# Tuning a nanobody against a Flavobacteriaceae sorting-domain protein

The target is a secretion system C-terminal sorting domain-containing protein from Flavobacteriaceae, possibly a single domain of it, and the binder is a nanobody (VHH). Every structure and outcome here is computed, and nothing rests on a binding measurement.

Target sequence: MKHLYLVLFFVFSTVVAFGQDAKNSSDIEGLKLYPNPVTSGKIYISTKKNAPKKILIFDVLGNKALETKLIGKELNLSNLDAGVYVIRVFEKDKVATRKLIIK

Starting design: EVQLVESGGRLVRTGGSLRLSCAASGDTFGIMFMGWFRQAPGKEREVVAEITVRSGTTWHADFVKGRFTISRDNAKNTVYLQMNSLKPEDTAVYYCAATLFGPDGRGEYHWGQGTQVTVSS

Predicted structure:
Amino acid sequence: MKHLYLVLFFVFSTVVAFGQDAKNSSDIEGLKLYPNPVTSGKIYISTKKNAPKKILIFDVLGNKALETKLIGKELNLSNLDAGVYVIRVFEKDKVATRKLIIK
Amino acid sequence: EVQLVESGGRLVRTGGSLRLSCAASGDTFGIMFMGWFRQAPGKEREVVAEITVRSGTTWHADFVKGRFTISRDNAKNTVYLQMNSLKPEDTAVYYCAATLFGPDGRGEYHWGQGTQVTVSS
Repeated sequence: MKHLYLVLFFVFSTVVAFGQDAKNSSDIEGLKLYPNPVTSGKIYISTKKNAPKKILIFDVLGNKALETKLIGKELNLSNLDAGVYVIRVFEKDKVATRKLIIK
Repeated sequence: EVQLVESGGRLVRTGGSLRLSCAASGDTFGIMFMGWFRQAPGKEREVVAEITVRSGTTWHADFVKGRFTISRDNAKNTVYLQMNSLKPEDTAVYYCAATLFGPDGRGEYHWGQGTQVTVSS
């Protein structure tokens, strides 16, 4: 009886953590974007899975500044003006969002 | 805080149509994207479609391309998912999501409670 209550308590704690994990479930494991700020017109994007990605970049007004597929890690940003952007990275069925600064 | 309320999920036959709605309320000023995700039993939640709040730019996952259309009514802070040519594989709980930046500059996702869509043969 004692360790049955301990197991139930542990299960309840796991369920609470599980709910909080669902709140954050749409990030991409191991996502790195560098350098940020971008100073040389290119950025590198890597993830744990390193699978093909769709990249969307929006300006601060929400207009699409770039849409491309990325199979490697290097993304050319030399056609974008300096400024603050939002980058969306799609890999498989996951999406991540980051601030992007181009100098 | 942002609150999201989904509605419109129900049982429909294969080939049928259904429209989902998601109303956003509360602190909605900073929302950058709204969209729909779905989760079938025993599977991970997956993105279905998204729309940018300011420009109305849309994106749809390949598995729904040509069948589902996301749209937004800015006056009502409401996004819609028009679902046509429904298949049993579309059976899932559909979640509305809104994306804002958190304190660390990473996107934070806010979720509704979900609405059940069931497609029968």

Residues are numbered sequentially along each chain, not by an antibody scheme.

The starting nanobody lies across the target's strands and neighbouring loops. In CDR1, M32 and F33 rest on target V86, with F33 also reaching target F58 and R88. CDR2 meets target F58 and the loop at L61 and G62, while its E50 forms a salt bridge with target R88. CDR3 runs along the target strand from T97 to K99. The framework contributes too, including a salt bridge from E44 to target K94.

Each design applies one or two swaps to the current lead, which at first is this starting nanobody.

## Design 1: T99E and F101Y

In CDR3, T99 rests against target T97, and F101 against target V86, R98 and K99. Swapping them for glutamate and tyrosine is predicted to destabilize the complex. No reliable pose emerges, so the new contacts are unknown. Burying a charge at position 99 may be costly, but the paired swaps leave that unproven.

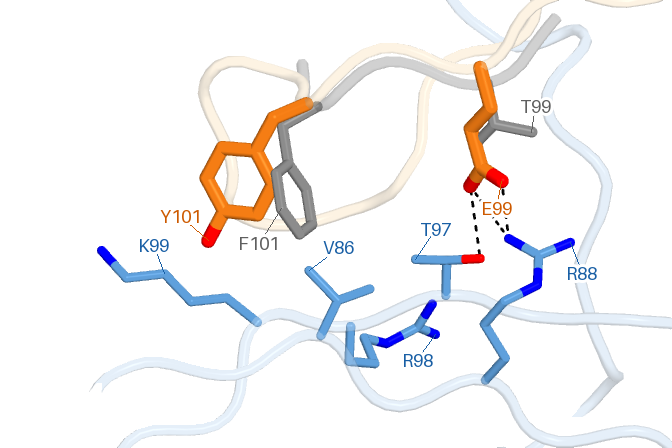
Binder swaps T99E and F101Y near target V86, R88 and T97 to K99, with old side chains in gray, new ones in orange and target residues in blue. The close-ups each come from a single predicted structure, whose polar contacts are dashed; some don't hold up in repeat predictions, and the text doesn't count them.

## Design 2: S55T and F101Y

The same tyrosine swap, facing target V86, R98 and K99, now accompanies a change at CDR2's S55, which hydrogen-bonds to the backbone of target G62. The modelled interaction stays about as strong, and the lead is unchanged. T55 keeps the bond and leans on target G62, while Y101 only grazes target K99. The phenylalanine contacts seem dispensable, unless the two swaps offset each other.

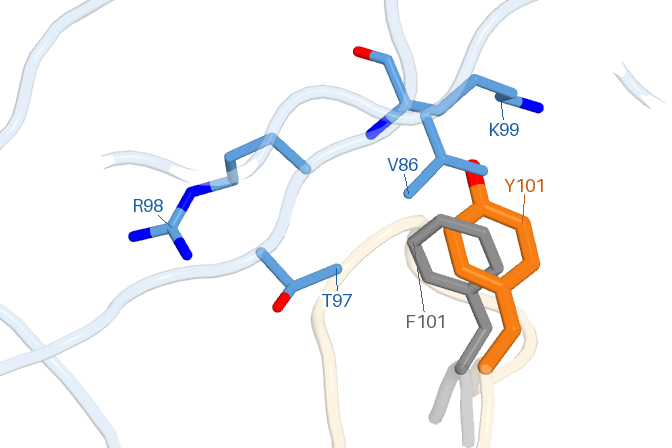
Binder swap F101Y beside target V86, T97, R98 and K99.

## Design 3: S55D and Y109W

Aspartate replaces the serine that bonds to target G62. Tryptophan replaces CDR3's Y109, which touches target S26 and V95 and hydrogen-bonds to target R88 and T97. The modelled interaction gets weaker, and the binder cannot be placed with confidence. Aspartate cannot donate a hydrogen bond as serine does, and tryptophan needs more room, so either could be responsible.

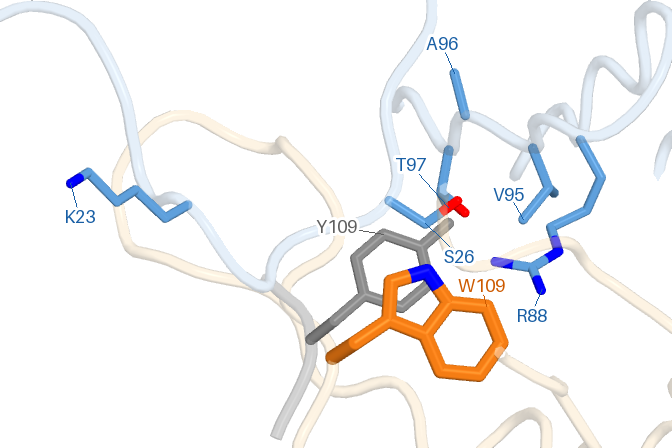
Binder swap Y109W among target S26, R88, V95 and T97.

## Design 4: S55G

Glycine removes the S55 side chain, and with it the hydroxyl that bonds to the backbone of target G62. Predicted stability hardly moves, and the swap is not kept. G55 just brushes target L61, but binder T57 now bonds to the target G62 backbone. A neighbouring hydroxyl can apparently cover for the missing one.

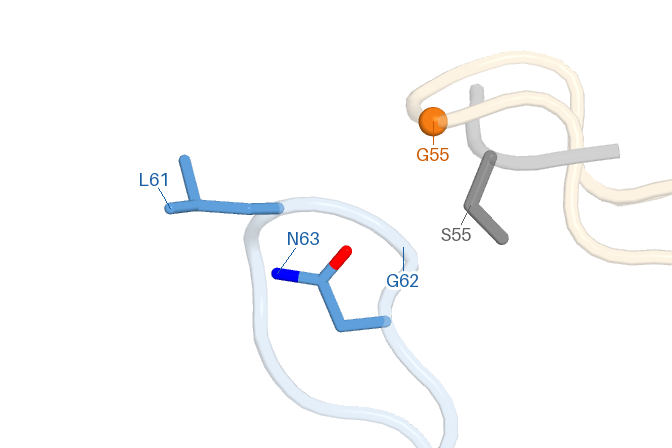
Binder swap S55G at the target loop of L61, G62 and N63.

## Design 5: R54I

R54 in CDR2 lies against target L61 and here becomes isoleucine. The modelled interaction is essentially unchanged, so the lead keeps its arginine. I54 makes only glancing contact with target V60. Since both the charge and the packing go at no clear cost, this side chain probably contributes little.

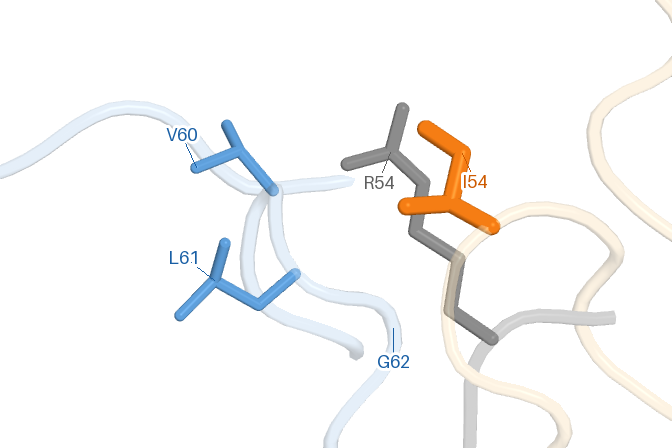
Binder swap R54I next to target V60, L61 and G62.

## Design 6: W59N

The broad ring of CDR2's W59 covers target K54, L56 and F90. Shrinking it to asparagine is predicted neither to stabilize nor to destabilize the complex appreciably, and the lead stands. N59 touches only target L56, while binder E50 settles against target R88 and binder T57 bonds to the backbone of target G62. These gains may balance the lost surface.

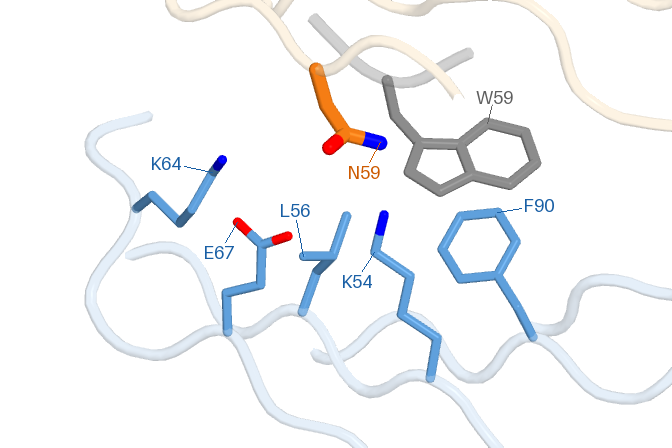
Binder swap W59N facing target K54, L56 and F90.

## Design 7: T99R and F101R

Arginines replace T99, which sits on target T97, and F101, which sits on target V86, R98 and K99. The modelled interaction gets much weaker. There is no trustworthy pose to inspect, but repulsion is a plausible cause: the swaps bring positive charges toward a target surface already carrying R88, R98 and K99.

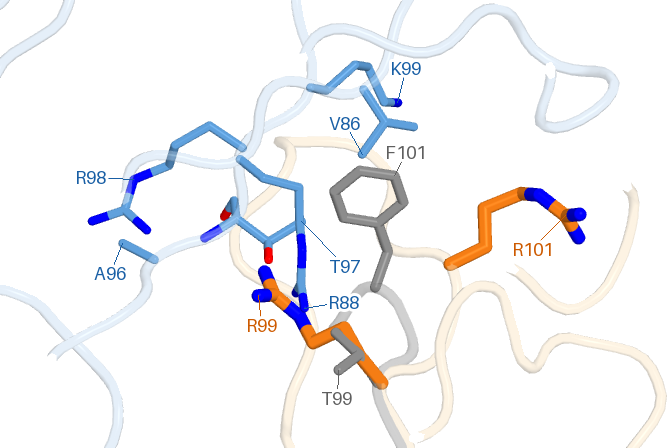
Binder swaps T99R and F101R, laid onto the earlier design's pose, near target V86, R88 and T97 to K99.

## Design 8: M32F and F101L

CDR1's M32, which touches only target V86, becomes phenylalanine, while F101, against target V86, R98 and K99, becomes leucine. The pair is predicted to stabilize the complex greatly, and this design becomes the current lead.

F32 spans target F58, V60, G62 and V86, and L101 stays against target R98 and K99. CDR2 also gains hydrogen bonds to the target backbone, from T52 and T57 to target G62 and from S55 to target L61. The new ring likely fills a hydrophobic patch and helps seat CDR2, although neither swap is tested alone.

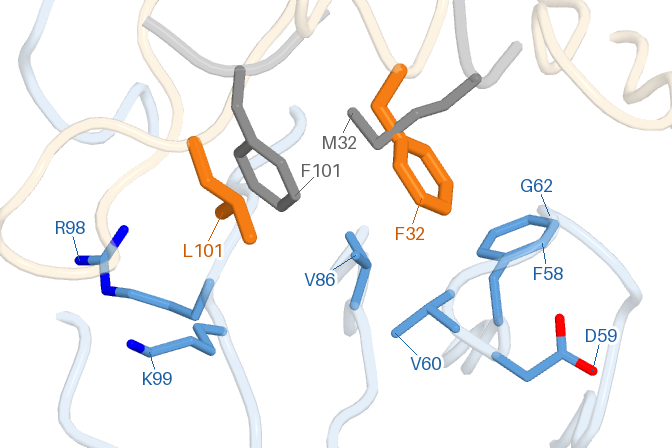
Binder swaps M32F and F101L with target F58, V60, G62, V86, R98 and K99.

## Design 9: G105A and R106G

In the new lead's CDR3, G105 shares a backbone hydrogen bond with target K99, and R106 lies against target R98 despite their like charges. With alanine and glycine there, the modelled interaction becomes far weaker. Both residues merely skim the target strand, binder L101 loses its packing, and binder Y109 loses its bond to target T97. Moving the glycine probably changes the shapes the loop can adopt.

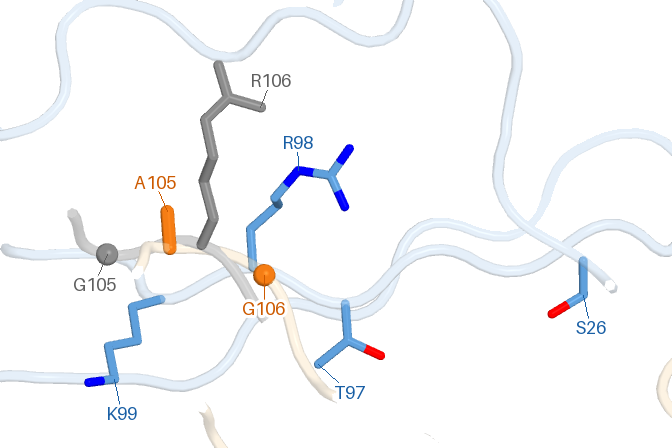
Binder swaps G105A and R106G along target T97, R98 and K99.

## Design 10: F33H and G105P

Histidine replaces F33, which contacts target F58, V86 and R88, and proline replaces G105, the backbone partner of target K99. Severe destabilization is predicted, with no dependable pose. Both swaps are suspect: histidine brings polarity to a largely hydrophobic contact, while proline restricts the backbone and has no amide hydrogen to donate.

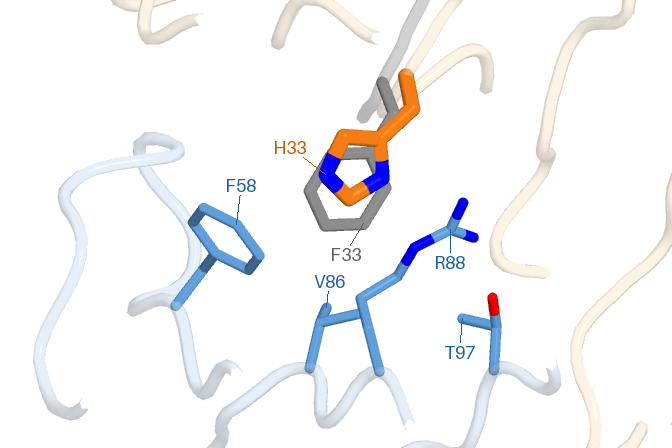
Binder swap F33H near target F58, V86, R88 and T97.

## Design 11: L101D and E108N

L101, resting on target R98 and K99, becomes aspartate, and CDR3's E108, which scarcely reaches target K23, becomes asparagine. The modelled interaction weakens sharply. Neither new residue holds a lasting contact. Binder T52, S55 and Y109 lose hydrogen bonds, though binder F37 gains contact with target S26. An acid looks attractive beside basic residues, but position 101 may instead need to pack against their hydrocarbon stems.

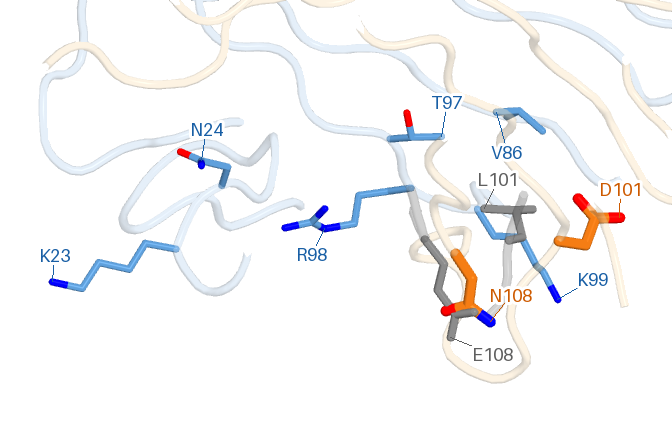
Binder swaps L101D and E108N with target K23, R98 and K99.

## Design 12: G107A and E108Y

G107 pairs its backbone with that of target T97, while E108 sits at the fringe near target K23. Alanine and tyrosine here are predicted to destabilize the complex. A107 touches target T97 without the backbone bond, and Y108 finds no steady partner. Binder Y109 loses its bonds to target R88 and T97, and binder L101 leaves target R98. The added methyl may push CDR3 off the strand.

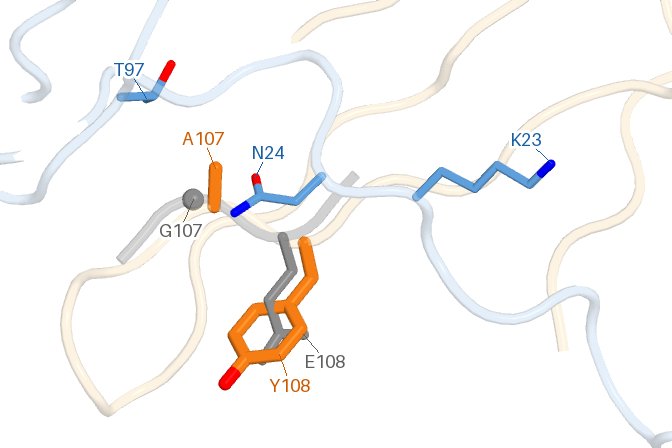
Binder swaps G107A and E108Y near target K23, N24 and T97.

## Design 13: R106G and G107A

This design strips the R106 side chain from beside target R98 and again puts alanine at G107, the backbone partner of target T97. The result is a weaker modelled interaction. G106 makes no persistent contact, A107 again trades the backbone bond for simple packing, and binder L101 comes off target R98 and K99. The repeated pattern suggests that position 107 needs glycine, though G107A never appears alone.

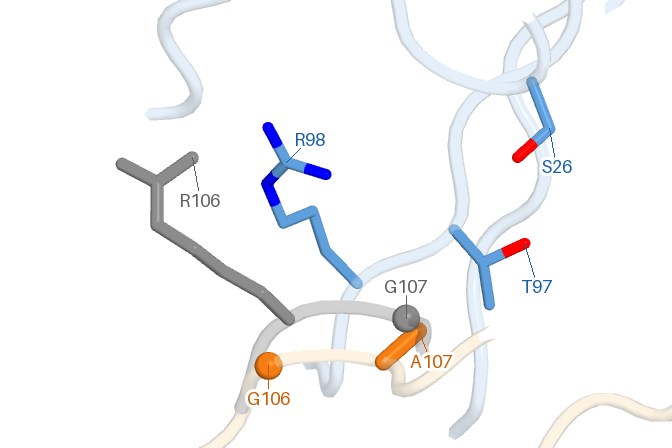
Binder swaps R106G and G107A beside target S26, T97 and R98.

## Design 14: Y109K

In the current lead, Y109 hydrogen-bonds to target R88 and T97, and its backbone pairs with that of target K23. Lysine in its place makes the modelled interaction weaker. Those bonds disappear, K109 sits close to target R88, and binder L101 loses contact with target R98. Repulsion between the lysine and target R88 is a likely contributor.

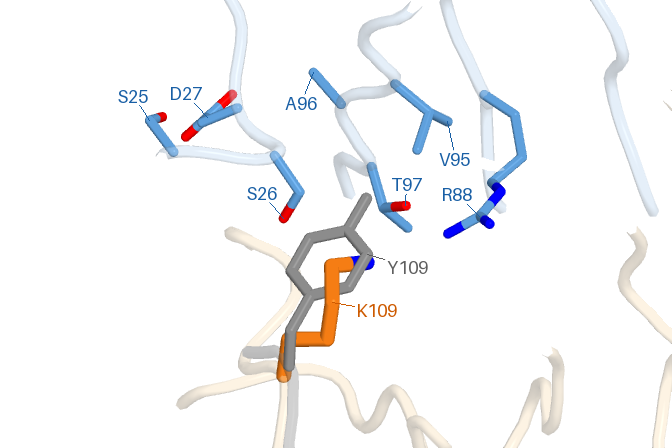
Binder swap Y109K among target S26, R88, V95 and T97.

## Design 15: F32L and Y109R

Leucine replaces the F32 ring that covers target F58, V60, G62 and V86, and arginine replaces Y109, the partner of target K23, R88 and T97. Together they are predicted to destabilize the complex. L32 reaches only target V86. R109 hydrogen-bonds to target S26 and the backbone of target V95, but brings its charge near target R88. Lost packing and repulsion could both outweigh the new bonds.

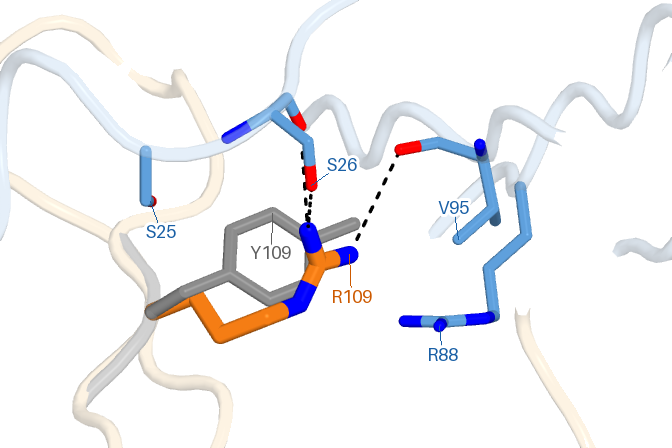
Binder swap Y109R, with the old binder laid onto the new pose, near target S25, S26, R88 and V95.

## Design 16: S55A and W59Y

S55, which now hydrogen-bonds to the backbone of target L61 and G62, becomes alanine. W59, lying on target L56 and F90, becomes tyrosine. The modelled interaction gets stronger, and both swaps pass into the current lead.

A55 lacks the hydroxyl but keeps a backbone bond to target L61 and nestles against target G62 and N63. Y59 retains the tryptophan's partners, and binder T57 gains contact with target F58. Smaller side chains may let CDR2 fit more snugly, though their separate effects are unknown.

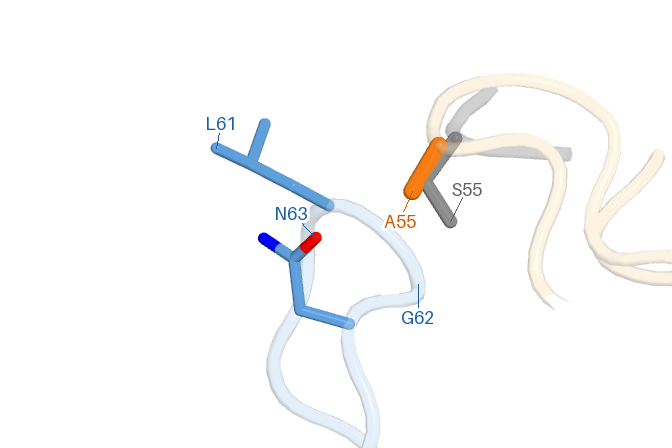
Binder swap S55A beside target L61, G62 and N63.

## Design 17: T52I and Y109D

Isoleucine replaces T52, which touches target F58 and G62 and bonds to the latter's backbone. Aspartate replaces Y109, here touching target S26 and bonded to target R88 and T97. The prediction is a strongly destabilized complex.

I52 keeps the packing without the hydrogen bond, and D109 bonds to target S26. The pose shifts: binder F37, E50 and T99 gain contacts, but binder F32 leaves target F58, V60 and G62. Losing that patch may explain the cost, whichever swap causes the shift.

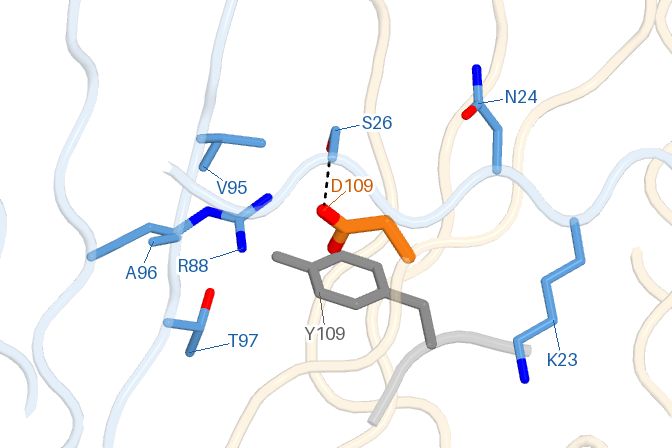
Binder swap Y109D near target S26, R88, V95 and T97.

## Design 18: Y109T

Threonine replaces Y109, removing the ring beside target S26 and the hydroxyl that bonds to target R88 and T97. The swap is predicted to stabilize the complex and is kept. T109 only brushes target S26, so the contacts do not explain the gain. The tyrosine's hydrogen bonds are evidently dispensable, which suggests that earlier designs changing this position suffered from charge, bulk or their accompanying swaps.

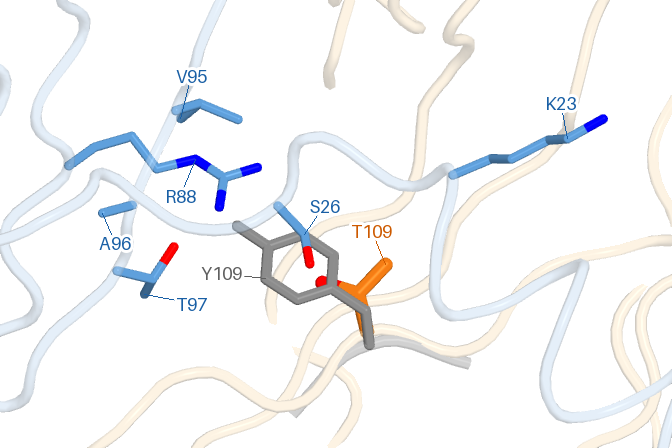
Binder swap Y109T near target S26, R88, V95 and T97.

## The final design

Design 18 is the best overall. It carries M32F, S55A, W59Y, F101L and Y109T. Its modelled interaction is much stronger than that of the starting design, and its interface is predicted with confidence.

Final sequence: EVQLVESGGRLVRTGGSLRLSCAASGDTFGIFFMGWFRQAPGKEREVVAEITVRAGTTYHADFVKGRFTISRDNAKNTVYLQMNSLKPEDTAVYYCAATLLGPDGRGETHWGQGTQVTVSS

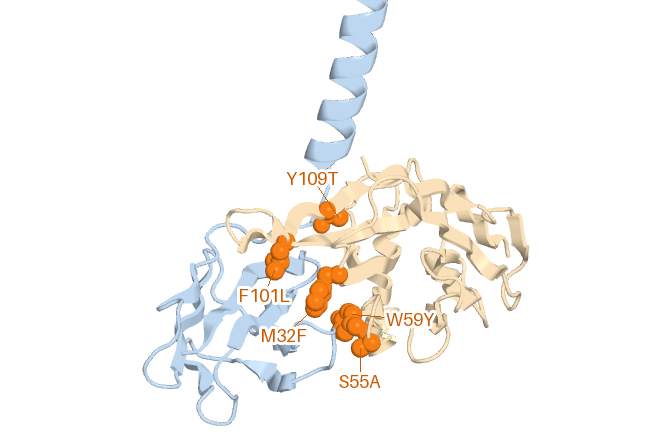
The whole final complex, with the target in pale blue, the binder in pale orange and side chains that differ from the start as orange spheres.

## What this target wants from a binder

The predictions favor phenylalanines at binder positions 32 and 33, covering the hydrophobic patch around target F58 and V86. In CDR2, they favor T52 and T57 bonding to the backbone of target G62, with a small, uncharged residue at 55. Alanine there does best in combination with Y59, although positions 54 and 59 tolerate quite different side chains. Binder E50 retains its salt bridge to target R88 but is never varied.

In CDR3, the favored designs keep glycines at 105 and 107 for backbone pairing with target K99 and T97, with R106 between them. Threonine at 99 and a hydrophobic residue such as leucine at 101 pack along the same target strand. At 109, small, neutral threonine is preferred.

The predictions argue against charges at binder positions 99, 101 and 109, replacing those CDR3 glycines, and giving up the CDR1 phenylalanines or the T52 hydroxyl. Most of these warnings come from paired swaps, so they apply more firmly to the combinations than to any single residue.